The target is a bacterial Hpt domain-containing protein.

Target sequence: MTEQNLPTEHHEHEAMIDWSILEMLRSLRKKDGPDPGTKLINIFISSSPALLNSMQAAIQAASPESLANAAHSMKSGSLNMGATGLGELCAKLEQIGRSGTMNEAEDLLAKINREYVAVVAAFEKKLTEN

Starting binder sequence: SKEEELEELIDEYIDLAVEFLEPLMFYAPGDTLKDLLKELIKYPGDFEAIIKELEVKDPAYADKVLSIYERIKSVYERIIEVIKQ

Predicted starting complex, target first:
Amino acid sequence: MTEQNLPTEHHEHEAMIDWSILEMLRSLRKKDGPDPGTKLINIFISSSPALLNSMQAAIQAASPESLANAAHSMKSGSLNMGATGLGELCAKLEQIGRSGTMNEAEDLLAKINREYVAVVAAFEKKLTEN
Amino acid sequence: SKEEELEELIDEYIDLAVEFLEPLMFYAPGDTLKDLLKELIKYPGDFEAIIKELEVKDPAYADKVLSIYERIKSVYERIIEVIKQ
């Protein structure tokens, strides 16, 4: 009831996504068949929290190498799924880890978590648009 | 019928293509999955370079990816055979 008339759904914080891979997969789907992209979306959503946790842990442990490794993996998964905004943020955090200068890492991880939430919401909405 | 067999083969090919892409998601450089999907839509390309890189990082995963790739090639060849009939 109240939720149907709330136009405040994260439109100010929309994910930057290149939909091309998921659109290509959907275009191959038969009208009565499942969306082939569902498996990729599910793998991304199920695997990403461990990487986000690893980034946080690396920052808390002041471990630049661990941070760079976790950020690199998240960058790869994000870019391969078309989450370009999330991927770019992860690339910046990876570079922070490689440089060893951790000053901005907490602020950047906060941006990464915010973008991740928006990406998940967008991917989940994509799955229901059948 | 030939139409039904071809439809089933195409569905299997798409499922295998997704299975092929899944293990590469967090390992491969950005845009790799999109580029590989484009190749698989046209024809199964030569993906041995990416599999070799995966072998260094995770040999058991690389074996799984290689197995999927061989099945993809087999299904593609069958599709071509059915089309030619």
């Amino acid at each position: 009831m109240t939720e149907q008339n709330l136009p405040t759904e994260h439109h100010e914080h929309e994910a930057m996504i290149d939909w091309s891979i998921l659109e290509m997969l959907r275009s191959l789907r038969k009208k009565d068949g499942p969306d082939p992209g569902t498996k990729l979306i599910n793998i991304f959503i199920s695997s990403s929290p461990a990487l986000l946790n690893s980034m946080q842990a690396a920052i808390q442990a002041a471990s630049p190498e661990s941070l760079a490794n976790a950020a690199h993996s998240m960058k790869s998964g994000s870019l391969n799924m078309g989450a370009t905004g999330l991927g770019e943020l992860c690339a910046k955090l990876e570079q922070i880890g490689r440089s060893g200068t951790m000053n901005e890492a907490e602020d950047l991880l906060a941006k990464i978590n915010r973008e991740y939430v928006a990406v998940v919401a967008a991917f989940e909405k994509k799955l229901t648009e059948n | 019928s030939k139409e039904e067999e071809l439809e089933e083969l195409i569905d299997e090919y798409i499922d295998l293509a997704v299975e092929f892409l899944e293990p590469l998601m967090f390992y491969a450089p950005g845009d790799t999955l999109k580029d590989l999907l484009k190749e698989l839509i046209k024809y199964p390309g030569d993906f041995e370079a990416i599999i070799k890189e995966l072998e260094v990082k995770d040999p058991a995963y690389a074996d799984k990816v290689l197995s999927i790739y061989e099945r993809i090639k087999s299904v593609y060849e069958r599709i071509i055979e059915v089309i030619k009939q």

All structures and binding outcomes here come from computation, and none has been measured.

Consider the binder candidate E22W+T32L+L33Y. Glu22, in helix 1, lies against target Ile43. In helix 2, Thr32 and Leu33 form backbone hydrogen bonds to target Asn80, and Leu33 also touches target Ile21. Is the candidate predicted to raise, lower or preserve binding?

It lowers predicted binding sharply. The model cannot place this binder reliably, so there are no new contacts to read. The larger side chains may crowd the interface, but none can be singled out. The starting design remains the parent sequence.

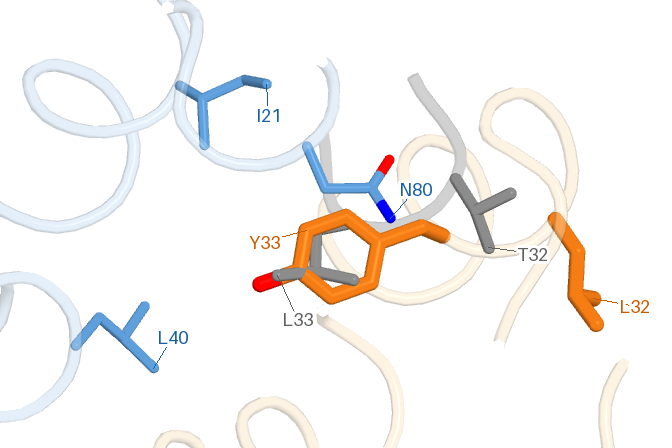
L33Y and T32L near target Ile21, Leu40 and Asn80, with old side chains in gray, new ones in orange and target residues in blue. In every panel, a dashed line is a polar contact in that particular model; only those that persist from model to model count as bonds in the text.

What is the expected affinity change for P23L+M25L+L33F? In helix 1, Pro23 has no regular partner, while Met25 sits among target Leu40, Ile43, Phe44 and Met81 and makes backbone hydrogen bonds with target Gly77 and Asn80. Leu33 touches target Ile21 and Asn80.

A large predicted increase, making this the parent sequence. Leu25 nestles against target Phe44, Asn80 and Met81, Phe33 rests on target Asn80, and binder Asp15 gains a salt bridge to target Lys30. Leucine may fill the hydrophobic site with less flexibility to lose than methionine. Leu23 stays off the interface, though replacing proline could steady the helix. The credit belongs to the set.

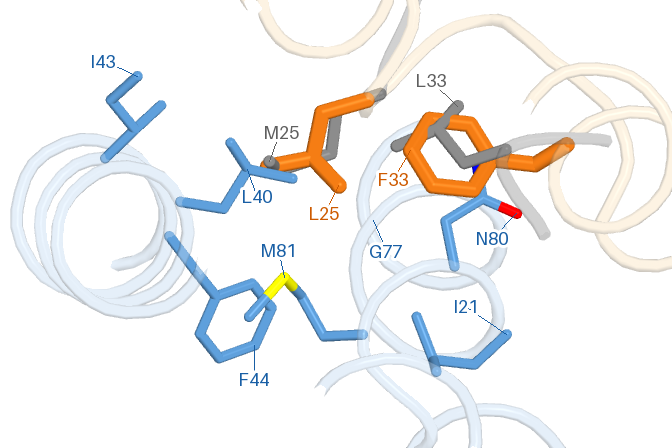
M25L and L33F with target Ile21, Leu40, Phe44, Asn80 and Met81.

Is predicted binding preserved in D15S+L25S+F26Y? Asp15, in helix 1, pairs with target Lys30, and Leu25 occupies the site by target Phe44 and Met81. Phe26, in the following loop, contacts target Phe44, Ser47, Leu51 and Gly77.

No, it is greatly reduced, and no dependable complex emerges. The serines give up a charge and a hydrophobic side chain, while tyrosine brings a hydroxyl into a partly nonpolar site. Any of these could be costly.

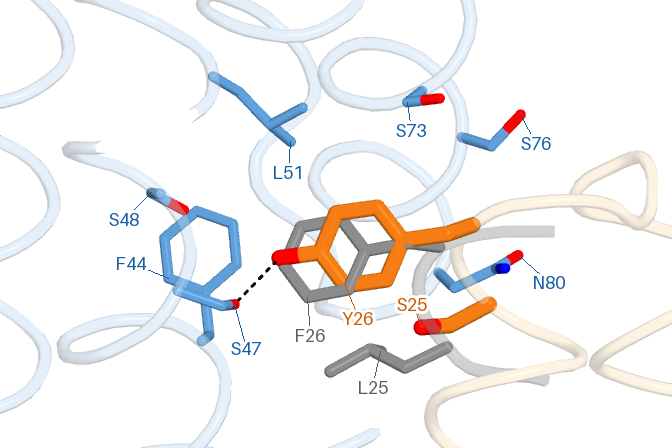
F26Y and L25S with target Phe44, Ser47, Leu51 and Asn80.

Consider L25Y+F33N+K34T. Leu25 contacts target Phe44, Asn80 and Met81, and Phe33 covers target Asn80. Lys34, in helix 2, hydrogen bonds to target Ser20 and lies along Ile21 and Met24. Does modelled binding rise, fall or hold?

It falls steeply, again without a trustworthy binding mode. Tyrosine may be too bulky for position 25, and the shorter, polar Asn33 and Thr34 would cover less of the target.

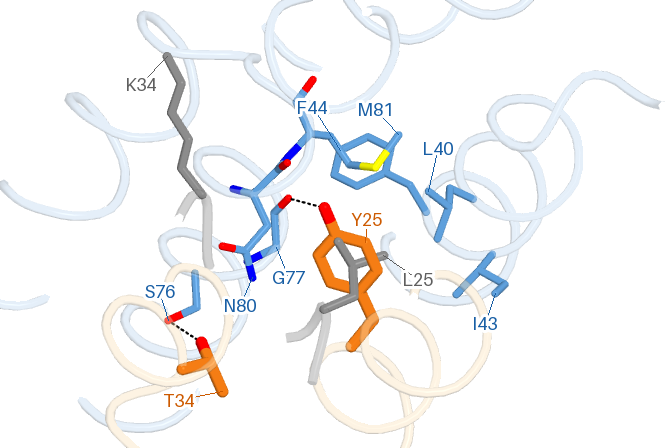
L25Y and K34T, shown with target Leu40, Phe44, Asn80 and Met81.

What affinity change is expected for D11N+G30L+L36V? Asp11, in helix 1, touches target Lys30. In helix 2, Gly30 only grazes target Leu79 and Asn80, and Leu36 has no lasting contact.

A predicted increase, and this becomes the parent sequence. Asn11 still touches target Lys30, Val36 stays clear of the target, and Leu30 now meets target Leu79. That hydrophobic pairing plausibly helps, though it is not tested alone. The gain comes even as binder Lys34 loses target Ser20 and Met24.

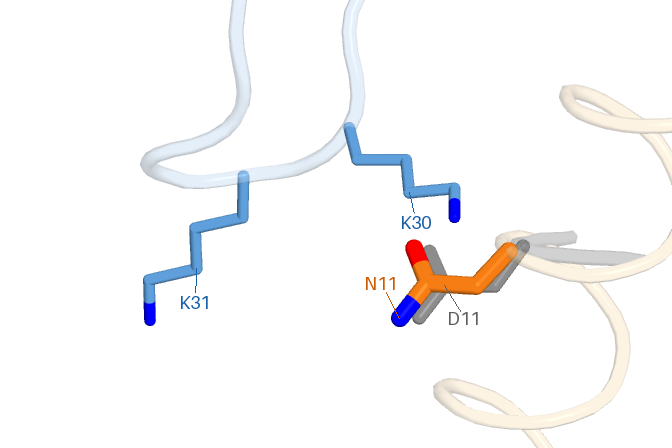
D11N beside target Lys30 and Lys31.

Does E22R+L30A+I41W preserve predicted binding? Glu22 now forms a salt bridge with target Lys39 and touches Leu40 and Ile43. Leu30 meets target Leu79, and Ile41, in helix 2, lies against target Met24, Ser27 and Leu28.

No, the predicted loss is large. Arg22 keeps only target Ile43, Ala30 hardly reaches target Leu79, and Trp41 keeps only target Leu28. Placing a positive charge near a lysine, trimming a hydrophobic contact and forcing in a large ring may each contribute.

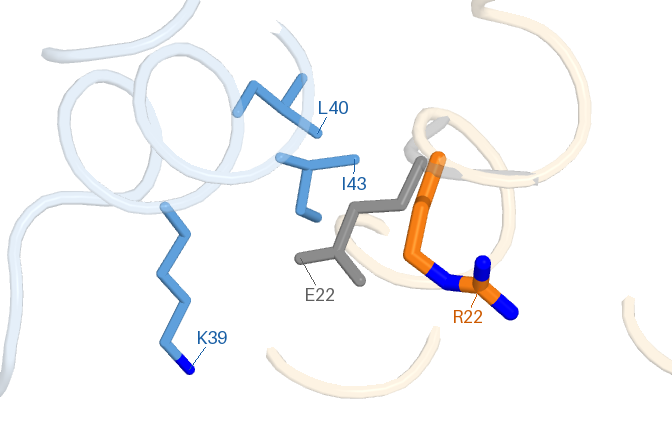
E22R with target Lys39, Leu40 and Ile43.

Consider E22D+F33M+L40I. Glu22 bridges to target Lys39 and touches Leu40 and Ile43, Phe33 rests on target Asn80, and binder Leu40, in helix 2, brushes target Leu28. Is binding predicted to go up, go down or stay level?

Predicted binding drops a long way. The shorter Asp22 touches only target Ile43, Met33 stays on target Asn80, and Ile40 settles against target Leu28. Binder Asn11, Ile14 and Asp15 stop pressing against target Lys30, while Asp15 pairs with target Lys39. Helix 1 seems to shift, so conservative substitutions can still disturb the fit.

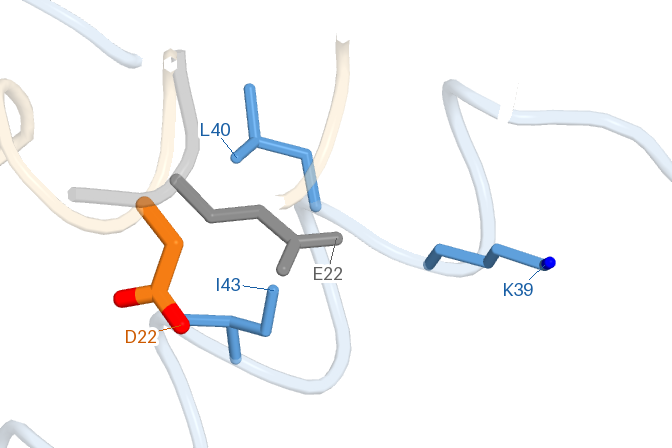
E22D with target Lys39, Leu40 and Ile43.

What is the expected affinity change for I10R+A28I+E48T? Neither Ile10 in helix 1 nor Glu48 in helix 3 holds a contact with the target. Ala28, in the loop after helix 1, has a backbone hydrogen bond to target Asn80.

An increase is predicted, and the candidate takes over as the parent sequence. Ile28 keeps the hydrogen bond, Arg10 just skims target Arg29, Lys30 and Lys31, and Thr48 touches no target residue. Binder Glu22 even loses its salt bridge. The contacts do not explain this gain.

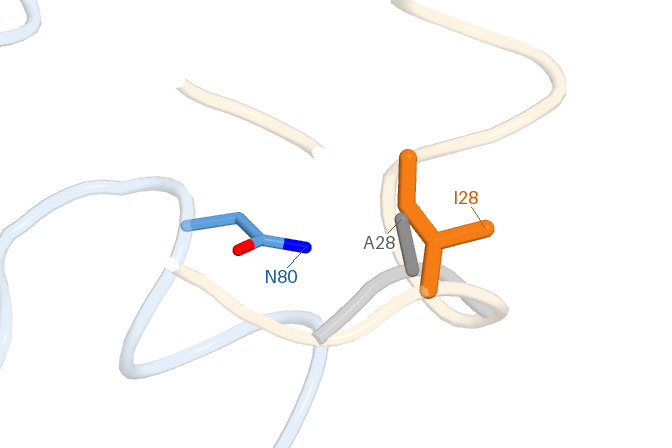
A28I beside target Asn80.

Is modelled binding preserved in T32V+L37I+E77R? Leu37, in helix 2, lies on target Met24 and Leu25. Thr32 now has no regular partner, nor does Glu77 in helix 4.

Yes, it is essentially preserved, and the parent sequence stays. Ile37 reaches the same residues as leucine, while Val32 and Arg77 make no lasting contact. This patch appears to accept either isomer.

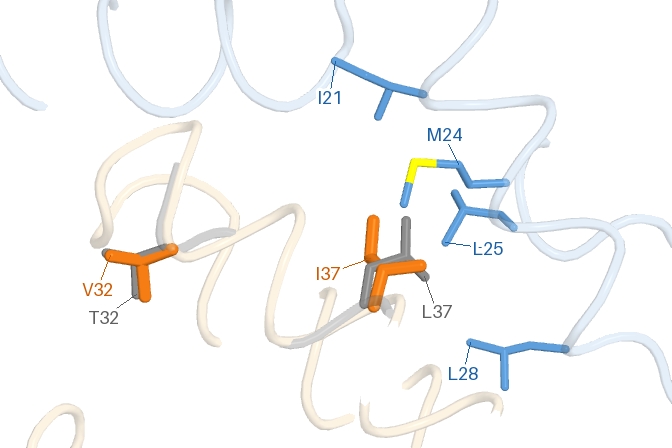
L37I and T32V with target Ile21, Met24, Leu25 and Leu28.

Consider D35S+L37I+D58N. Leu37 again starts on target Met24 and Leu25, while Asp35 in helix 2 and Asp58 in a later loop are off the interface. Does this raise, lower or preserve predicted binding?

It preserves it, so the parent sequence is kept. Ile37 holds the same partners, and Ser35 and Asn58 find none. Binder Leu25 trades its hydrogen bond with target Gly77 for simple contact. The two acidic groups probably contribute little.

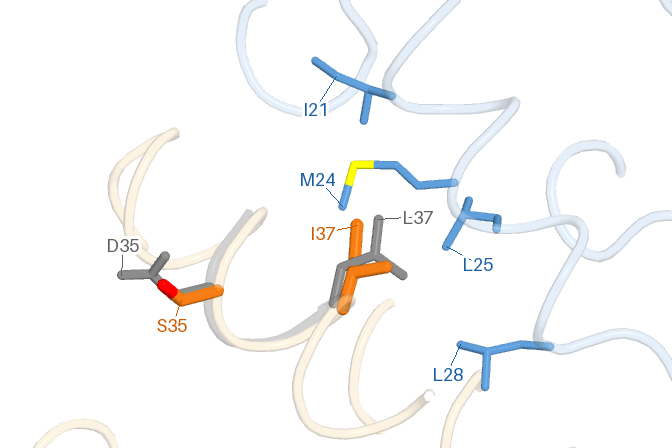
L37I and D35S with target Ile21, Met24, Leu25 and Leu28.

What affinity change is expected for L37I+E70K+I83A? Leu37 touches target Met24 and Leu25, whereas Glu70 and Ile83, in helix 4, do not engage the target.

None to speak of in the prediction, and the parent sequence stands. Ile37 again keeps its partners, and Lys70 and Ala83 stay out of contact. Even a charge reversal seems tolerable away from the interface.

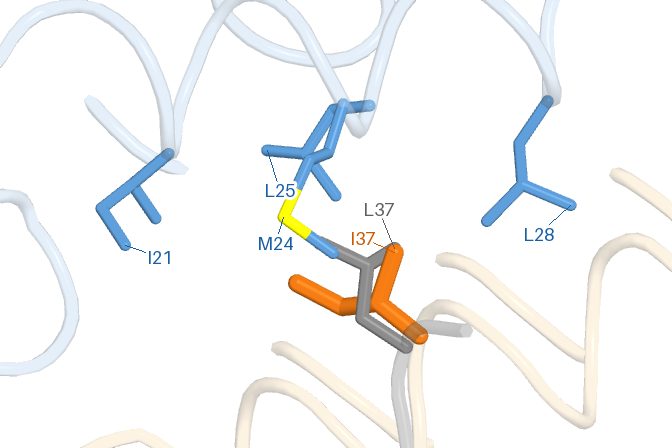
L37I with target Ile21, Met24, Leu25 and Leu28.

Is predicted binding preserved in I14T+D15E+I28A? Ile14, in helix 1, lies against target Leu28 and Lys30, Asp15 pairs with that lysine, and the backbone of binder Ile28 bonds to target Asn80.

No, it is reduced. Yet Thr14 touches the same residues, Glu15 keeps the salt bridge, and Ala28 keeps the hydrogen bond, so the contacts offer little explanation. Threonine may suit the target's leucine less well, or reverting position 28 may undo part of the earlier gain.

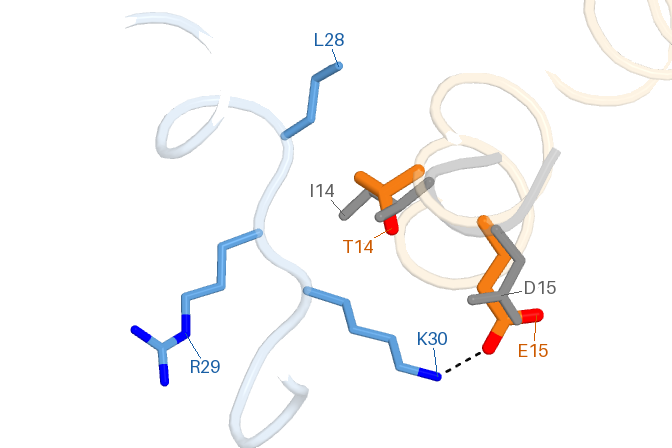
I14T and D15E with target Leu28, Arg29 and Lys30.

Consider L21F+F33G+L40A. Leu21, in helix 1, grazes target Leu25 and Leu28, binder Leu40 grazes target Leu28, and Phe33 rests on target Asn80. Does computed binding rise, fall or hold?

It falls heavily. Phe21 reaches target Leu40 and Asn80, but Gly33 scarcely touches that asparagine and Ala40 loses contact. Stripping two large side chains probably leaves gaps, and glycine may also loosen helix 2.

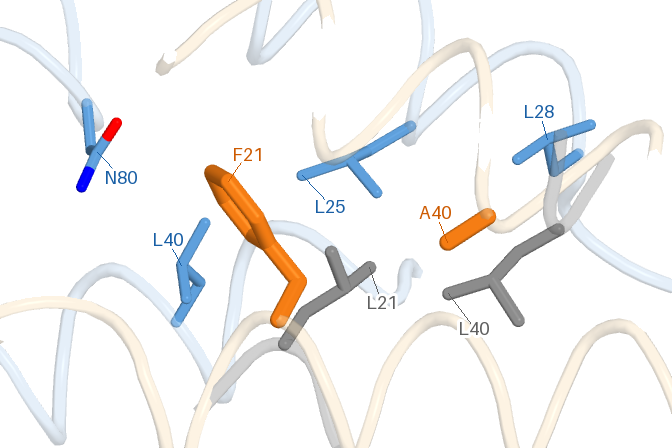
L21F and L40A with target Leu25, Leu28, Leu40 and Asn80.

What is the expected affinity change for V18W+F26S+K57Q? Val18, in helix 1, touches target Pro36 and Lys39. Phe26 sits among target Phe44, Ser47, Leu51 and Gly77, and Lys57, in helix 3, brushes target His72.

A large predicted decrease. Trp18 adds target Pro34 and a hydrogen bond to the backbone of target Leu28, while Gln57 makes no contact. Ser26 only skims target Ser73, Ser76 and Gly77, and binder Leu25 loses target Phe44. Emptying the ring's site is a likely cause, though it is not isolated.

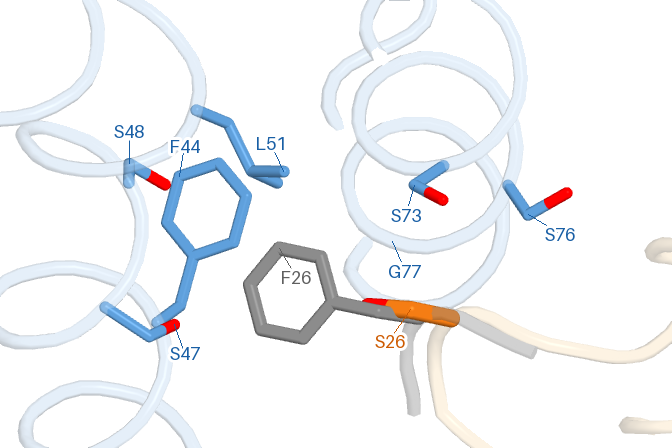
F26S with target Phe44, Ser47, Leu51 and Gly77.

Does E22S+L37A+K38R preserve modelled binding? Glu22 touches target Leu40 and Ile43, Leu37 lies on target Met24 and Leu25, and Lys38, in helix 2, also meets that methionine.

Yes, essentially, so the parent sequence is retained. Ser22 keeps target Ile43, Ala37 just reaches target Met24, and Arg38 stays against it. Binder Asn11, Ile14 and Asp15 lose contacts with target Lys30, while Ile14 gains target Pro36. Neither Glu22 nor Leu37 looks essential here, which cautions against blaming earlier losses on position 22 or the target Lys30 contacts alone.

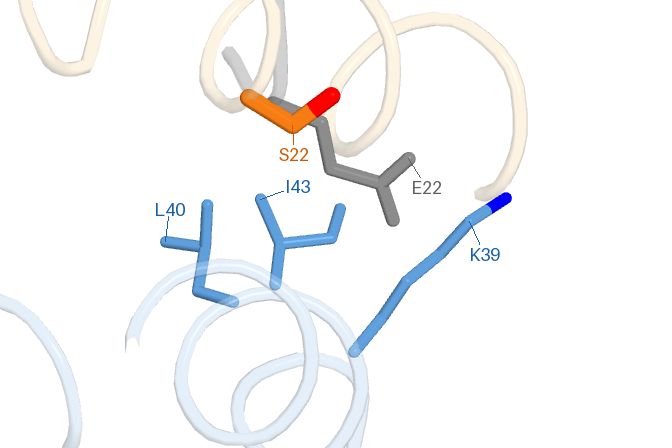
E22S with target Lys39, Leu40 and Ile43.

Consider D15Y+V18A+L25I. Asp15 pairs with target Lys30, Val18 touches target Pro36 and Lys39, and Leu25 contacts target Phe44, Asn80 and Met81. Is binding predicted to strengthen, weaken or stay level?

It is predicted to weaken. Tyr15 gives up the salt bridge and lies on target Lys39, and Ala18 keeps its partners. Ile25 retains the backbone hydrogen bonds and target Met81, but touches target Leu40 in place of Phe44. Branching close to the backbone may suit this site less well than it suits position 37.

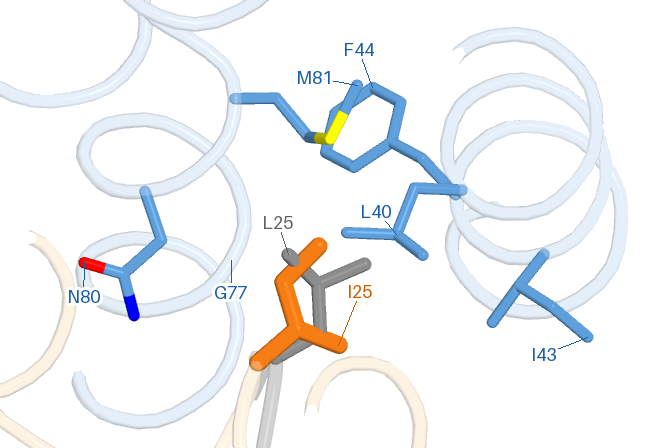
L25I with target Leu40, Phe44, Gly77, Asn80 and Met81.

What affinity change is expected for A17W+L25T+K57N? Ala17, in helix 1, touches target Leu28, Leu25 sits by target Phe44, Asn80 and Met81, and Lys57 brushes target His72.

A steep predicted decrease. Neither Trp17 nor Asn57 holds a contact, and binder Ile14 loses target Leu28. Thr25 keeps the backbone hydrogen bonds and target Met81 but misses Phe44. Threonine is probably too small and polar here, and tryptophan may not fit where alanine did.

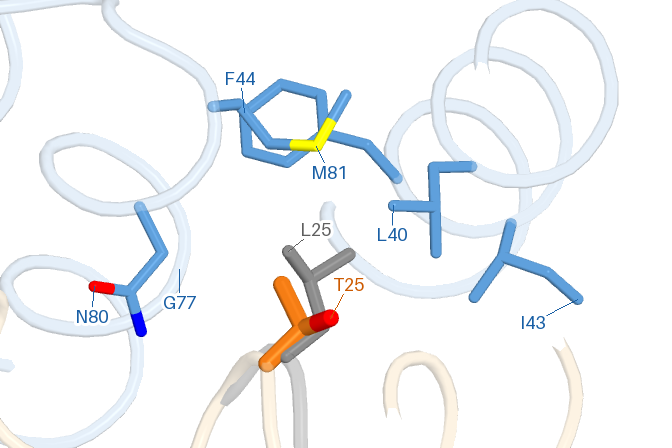
L25T with target Phe44, Gly77, Asn80 and Met81.

Is predicted binding preserved in I14F+F26E+F33W? Ile14 lies against target Leu28 and Lys30, Phe26 contacts target Phe44, Ser47, Leu51 and Gly77, and Phe33 rests on target Asn80.

No, it is reduced. Phe14 adds target Arg29, and Trp33 gains a hydrogen bond to the backbone of target Asn80. Glu26 hydrogen bonds to target Ser47 but abandons the ring's nonpolar contacts, a loss the new polar interactions probably cannot repay.

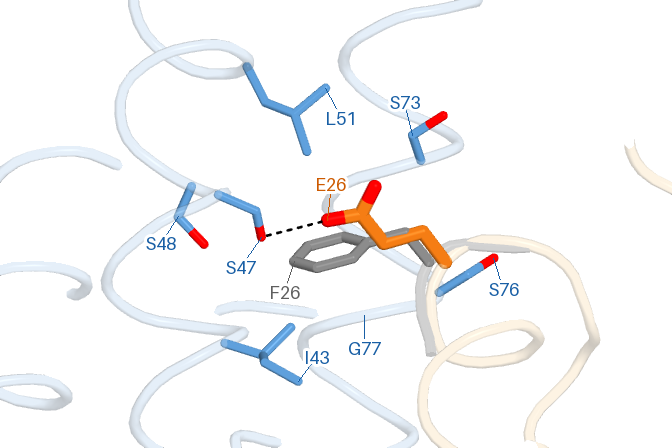
F26E with target Ile43, Ser47, Leu51 and Gly77.

The best design overall is therefore the last parent sequence, which carries P23L+M25L+L33F, D11N+G30L+L36V and I10R+A28I+E48T. It is predicted to bind far better than the starting design, with a confidently modelled interface.

Final binder sequence: SKEEELEELRNEYIDLAVEFLELLLFYIPLDTFKDVLKELIKYPGDFTAIIKELEVKDPAYADKVLSIYERIKSVYERIIEVIKQ

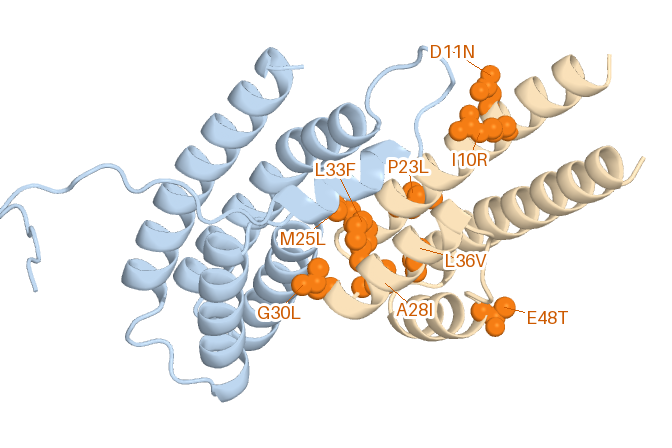
The final complex, with the target in pale blue, the binder in pale orange and side chains that differ from the start as orange spheres.

Because substitutions always come in groups, advice on any one position is an inference. The predictions favor a hydrophobic center: binder Leu25 against target Phe44 and Met81, and binder Phe26 against target Phe44 and Leu51. Around it they favor binder backbone hydrogen bonds from position 25 to target Gly77 and Asn80 and from position 28 to target Asn80, with Phe33 covering that asparagine and Leu30 meeting target Leu79. Binder Ile14, a small Ala17 and Ile41 surround target Leu28, and binder Val18 meets target Pro36 and Lys39.

The models allow more freedom at the target Lys30 contacts, at binder positions 37 and 38, at position 22, where serine is tolerated, and at several positions off the interface. They disfavor candidates with polar, aromatic or beta-branched residues at 25, polar replacements for Phe26, glycine or asparagine at 33, or tryptophan at 17 or 41. Above all, they favor keeping the nonpolar sites filled with side chains that fit over trading that fit for extra hydrogen bonds.